This site on a NIPSNAP domain-containing protein from Bacilli posed a mixed chemical problem. Methionine, tryptophan and isoleucine side chains lay among many glutamates, on a surface built from helices, strands and loops. A binder had to cover the greasy parts while accommodating the charges around them.

Target sequence: MEVRLTKYRIKEGKSKRVDEWMDMLNENMDKVLIILKNENLYVETMFREKSSDGEFLYWYAIKGREVEVELTEEETNNKNEIIKKHMEFWEECIVPEEQPVINTEVVMIPKNIQEKMN

Starting minibinder, 81 residues: DEELDRARKEAFKRLDDIAEEYTAKVKARAKKNKESKLEMIKEITSFFANELEGATSPSGLKSTLDMLETFLDRVEWSIPR

All structures and binding outcomes here were computed, and none was measured. Each variant was made from the running best and compared with it, and every change was to the binder.

## Variant 1: positions 47 and 71

With F47->L in helix 2 and F71->G in helix 3, the binder was predicted to bind far more weakly. F47 had rested on target M87 and E88, and F71 on target H86, M87 and W90. The variant could not be placed reliably, perhaps because it gave up so much nonpolar surface, though the two effects could not be separated.

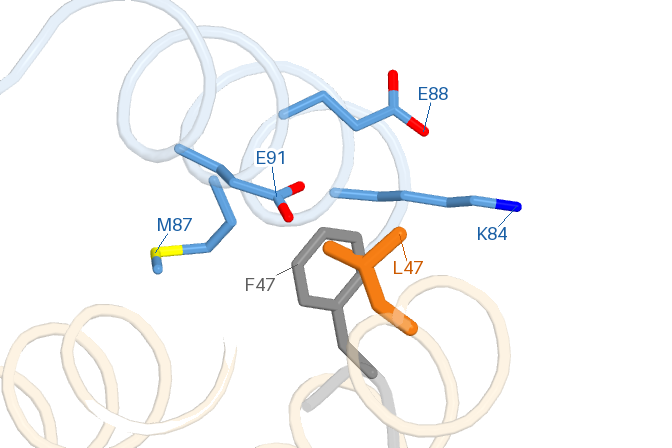
F47->L near target M87 and E88, with the old side chain gray, the new one orange and target residues blue. Each close-up shows one of several predicted models, with close polar atoms joined by dashes; the description keeps to bonds found in a majority of the models.

## Variant 2: position 51

E51->Q, in helix 2, left predicted binding about the same. Glutamine replaced a like-charge encounter with target E91 with a hydrogen bond, while binder S78 lost contact with target E39. The tidier chemistry brought no clear gain, so E51 stayed.

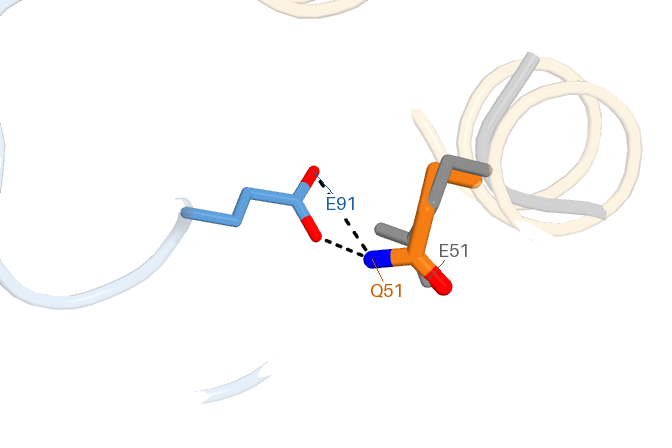
E51->Q beside target E91.

## Variant 3: position 37

The helix 2 change K37->E was predicted to destabilize the complex. Lysine had hydrogen-bonded to the backbone of target N38. Glutamate cannot donate that bond and may have been repelled by nearby target acids, but no dependable binding arrangement emerged to check.

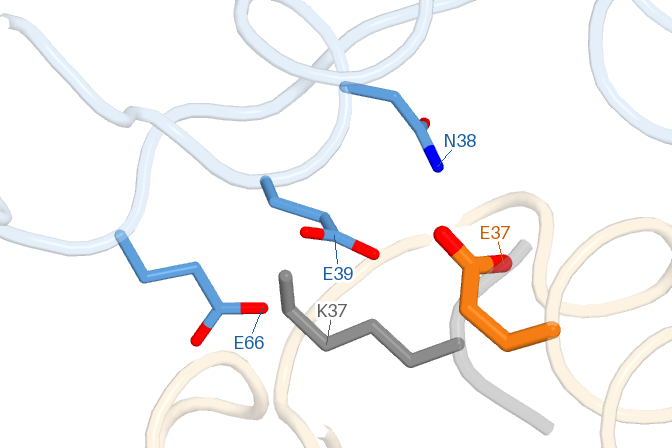
K37->E with target N38, E39 and E66.

## Variant 4: position 43

E43->L, in helix 2, was predicted to bind far more tightly. Glutamate had hydrogen-bonded to target N80, whereas leucine lay against target N80, I83 and K84. Nonpolar contact with the isoleucine and the lysine's carbon chain probably outweighed the lost bond. This became the running best.

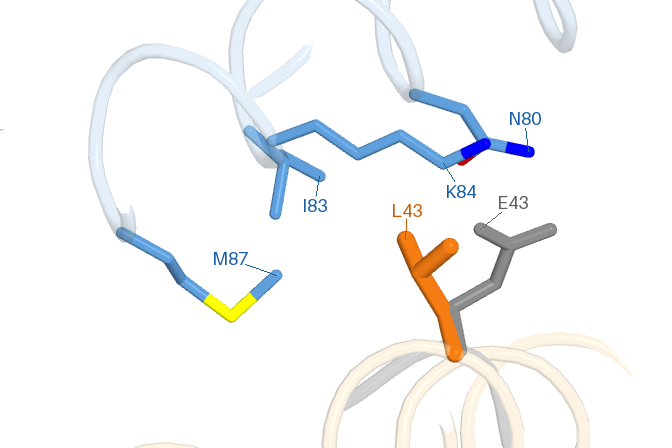
L43 replacing E43 near target N80, I83 and K84.

## Variant 5: position 67

In helix 3, M67->N was predicted to stabilize the complex. Methionine had touched target W90, I94 and P96. The smaller asparagine hydrogen-bonded to W90, and binder F48 gained contact with target M87, although binder W77 left target W59. A polar partner apparently suited this spot, and N67 was carried forward.

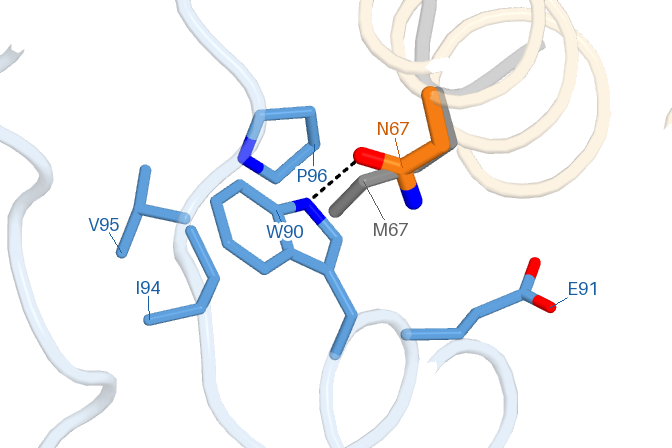
M67->N among target W90, E91, I94 and P96.

## Variant 6: positions 33, 47 and 48

Combining N33->Y in the loop before helix 2 with F47->P and F48->Y within that helix gave much weaker predicted binding. N33 had hydrogen-bonded to the backbone of target V67 and V69, and both phenylalanines had touched target M87. Proline may have disrupted the helix, but the placement was too uncertain to blame any one change.

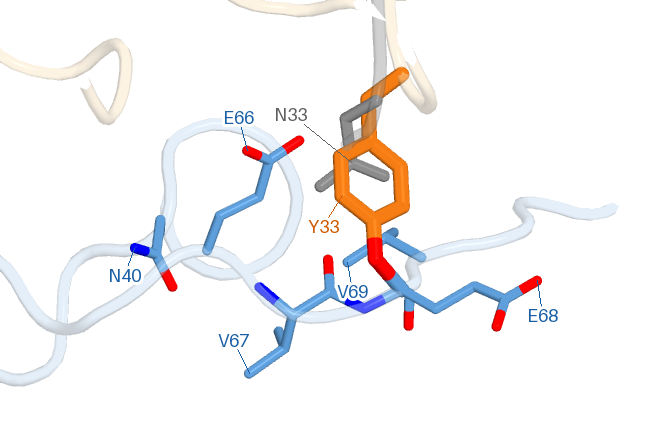
N33->Y alongside target E66, V67, E68 and V69.

## Variant 7: positions 33, 63 and 78

N33->T in the loop, with S63->P and S78->E in helix 3, was predicted to destabilize the complex greatly. Threonine kept a backbone bond to target E68 but lost asparagine's bonds to target V67 and V69. Binder P63 still touched target P96, while binder E78 brought negative charge close to target E66. Lost bonds, helix strain and repulsion could all have contributed.

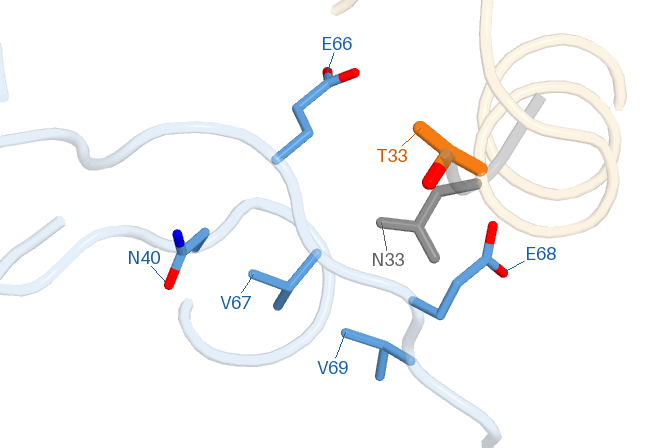
N33->T and the target stretch from E66 to V69.

## Variant 8: positions 63, 74 and 77

The helix 3 changes S63->G, R74->K and W77->F were together predicted to tighten binding. Glycine only grazed target P96, and lysine stayed on target W59 without arginine's salt bridges to target E39 and E44. Phenylalanine lost tryptophan's hydrogen bond to target E2 but added contact with W59.

Binder F47, F48 and N67 also gained contacts with target E91, the last through a hydrogen bond. The smaller side chains may have let the binder settle differently. All three changes were kept, with no way to assign individual credit.

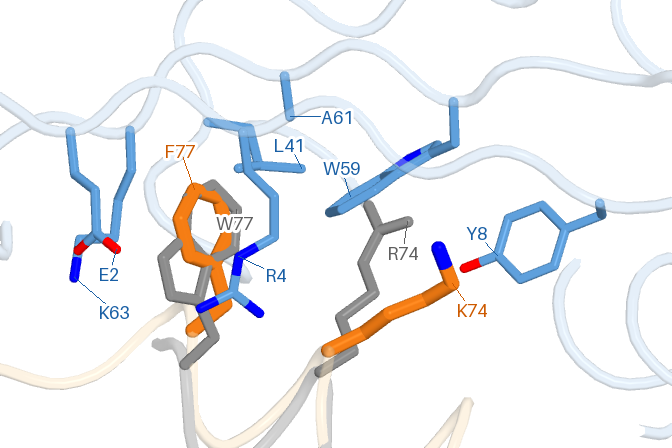
W77->F and R74->K near target E2, R4, L41, W59 and K63.

## Variant 9: positions 31, 37 and 74

Far weaker binding was predicted for K31->R in the loop, K37->R in helix 2 and K74->D in helix 3. Binder R37 formed a salt bridge with target E66, and binder D74 with target R4. However, position 31 lost its backbone bond to E66, positions 74 and 77 left target W59, and binder I79 lost its backbone bond to target K63. The new charge pairs apparently could not compensate.

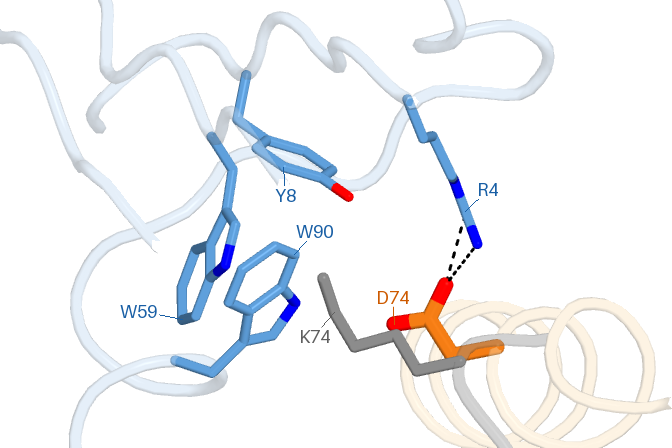
K74->D with target R4, Y8, W59 and W90.

## Variant 10: positions 66 and 81

D66->I in helix 3 and R81->N at the C terminus were predicted to stabilize the complex. Aspartate had touched target P96, while isoleucine also reached target E97 and E98. Asparagine exchanged arginine's salt bridge with target E2 for a hydrogen bond, and binder N67 lost its bond to target W90 but gained contact with P96. Removing an acid beside an acidic loop plausibly helped, though neither change was tested alone. Both entered the running best.

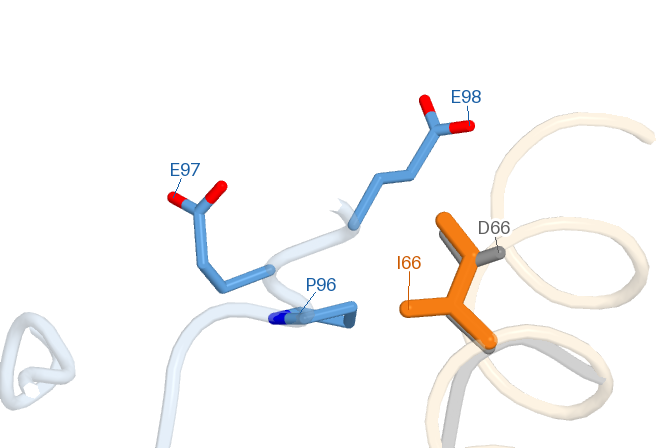
D66->I beside target P96, E97 and E98.

## Variant 11: position 31

Predicted binding was essentially unchanged by K31->Q in the loop. Glutamine preserved the backbone hydrogen bond to target E66 and added some contact with it, suggesting that the positive charge mattered little here. K31 remained.

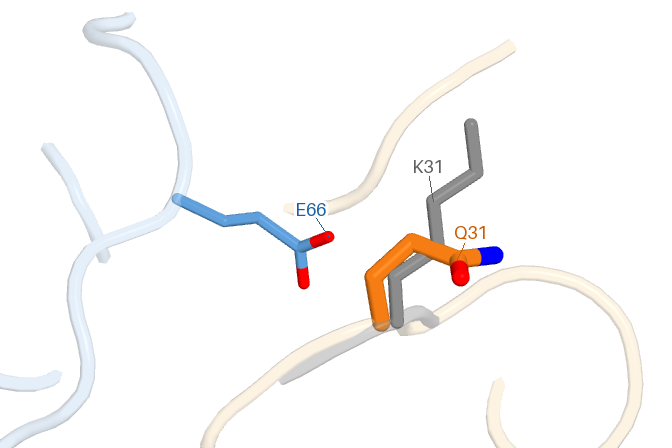
K31->Q next to target E66.

## Variant 12: position 64

T64->E, in helix 3, made little difference to predicted binding. Threonine had hardly reached target E91. Glutamate put a like charge near it, and binder F47 and F48 lost contact with that residue. The contacts did not explain why this was tolerated, and the change was not kept.

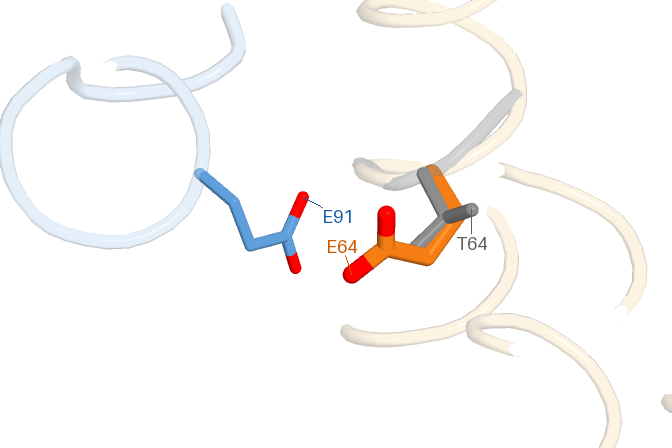
T64->E near target E91.

## Variant 13: positions 18, 32 and 37

With I18->M in helix 1, K32->A in the loop and K37->F in helix 2, the binder was predicted to bind about as tightly as before. Position 18 stayed off the interface, and phenylalanine settled against target E39 and N40. Alanine retained lysine's contacts with target E66, V67 and E68, suggesting that they needed little side chain. The running best stood.

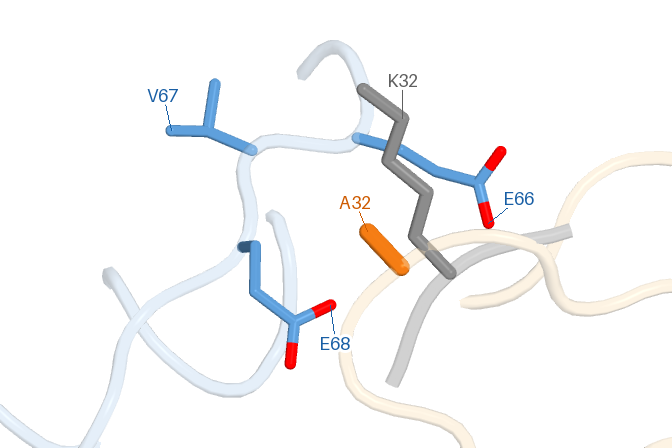
K32->A along target E66, V67 and E68.

## Variant 14: position 67

N67->L, in helix 3, was predicted to weaken binding. Leucine touched target E91 and P96 but lost asparagine's hydrogen bond to E91 and its contact with target W90. Binder F47 and F48 also left E91. Together with the earlier methionine result, this suggested a preference for a small polar side chain.

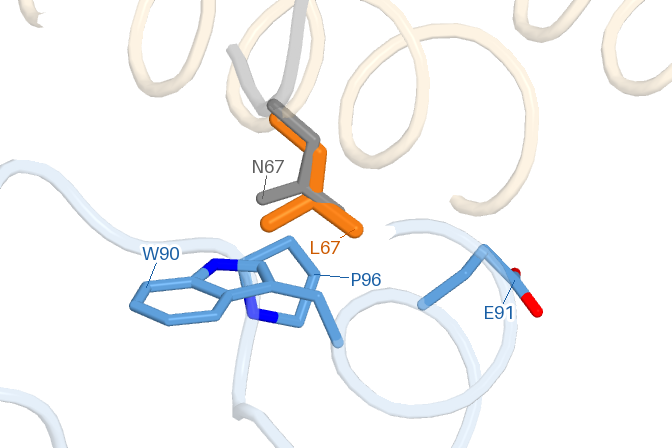
N67->L among target W90, E91 and P96.

## Variant 15: positions 36, 48 and 66

S36->D and F48->R in helix 2, plus I66->V in helix 3, were predicted to destabilize the complex severely. S36 had just brushed target N38, F48 had covered target M87 and E91, and I66 had met the target's P96 loop. Charge beside M87 may have been costly, but without a trustworthy structure the cause remained open.

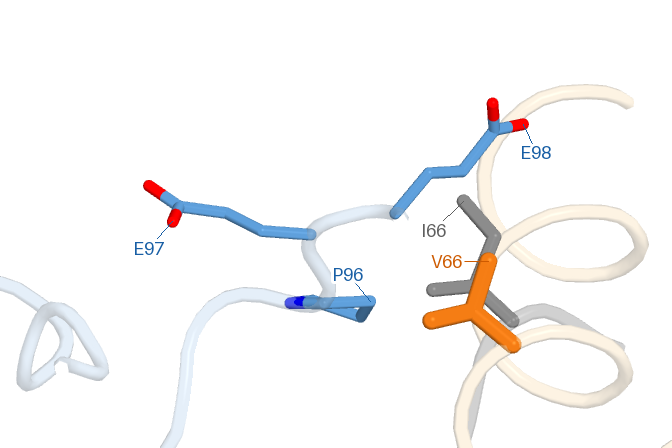
I66->V with target P96, E97 and E98.

## Variant 16: positions 51, 71 and 74

The variant carrying E51->N in helix 2 and F71->A and K74->Q in helix 3 was predicted to bind more weakly. Asparagine hydrogen-bonded to target E91, and glutamine stayed on target W59. Alanine lost the ring's contacts with target H86, M87 and W90, making it a likely, though unproven, cause.

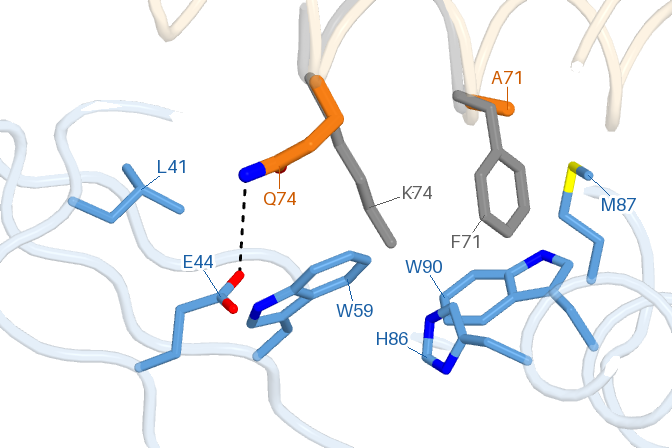
K74->Q and F71->A near target W59, H86, M87 and W90.

## Variant 17: positions 66, 71 and 73

I66->V, F71->L and D73->N, all in helix 3, sharply weakened predicted binding. D73 had scarcely met target R4, while the other changes shrank side chains facing target P96 and W90. Poorer packing was a plausible reason, but the modelled arrangement was too uncertain to tell.

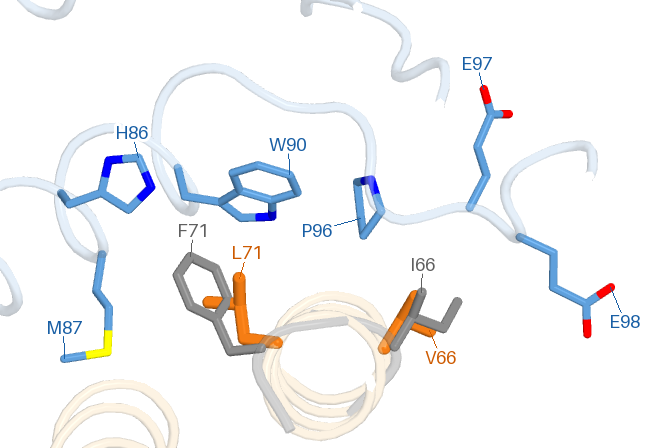
I66->V and F71->L with target H86, M87, W90 and P96.

## Variant 18: position 47

On its own, F47->L in helix 2 was predicted to bind far more weakly. The ring had spanned target M87, E88 and E91, and without it no credible complex emerged. Leucine is also hydrophobic, so phenylalanine's size and flat shape probably mattered.

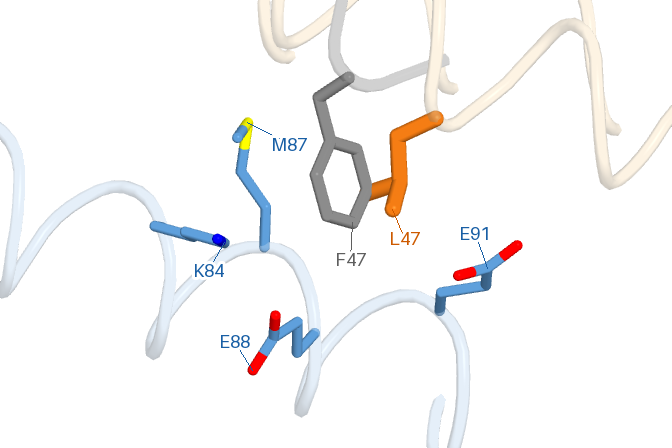
F47->L facing target M87, E88 and E91.

## What the target favored

The overall best was variant 10, carrying E43->L, S63->G, D66->I, M67->N, R74->K, W77->F and R81->N. It was predicted to bind far more tightly than the starting design, with a confidently modelled interface.

Final sequence: DEELDRARKEAFKRLDDIAEEYTAKVKARAKKNKESKLEMIKLITSFFANELEGATSPSGLKGTLINLETFLDKVEFSIPN

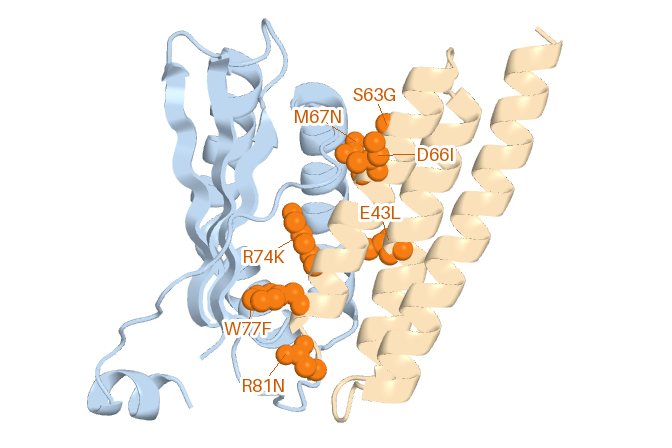
The final complex, with the target pale blue, the binder pale orange and side chains that differ from the start as orange spheres.

The predictions favored nonpolar coverage of the target helix around M87: leucine at binder position 43 and phenylalanine at 47, both supported by single changes, with I44, F48 and F71 alongside. Beside target W90 and E91, they preferred a small polar asparagine at binder position 67. Binder I66 against the target's P96 loop and F77 on its strands also fitted, though each arrived with other changes. Binder residues 31 to 33 held the target's E66 to V69 loop through backbone hydrogen bonds, with some side-chain freedom at 31 and 32.

The predictions argued against shrinking F47, placing glutamate at binder position 37 or putting a hydrophobic residue at 67. Combined changes also cautioned against shrinking F71, replacing N33 or adding proline to the helices. A new salt bridge or a relieved charge clash did not by itself ensure tighter predicted binding.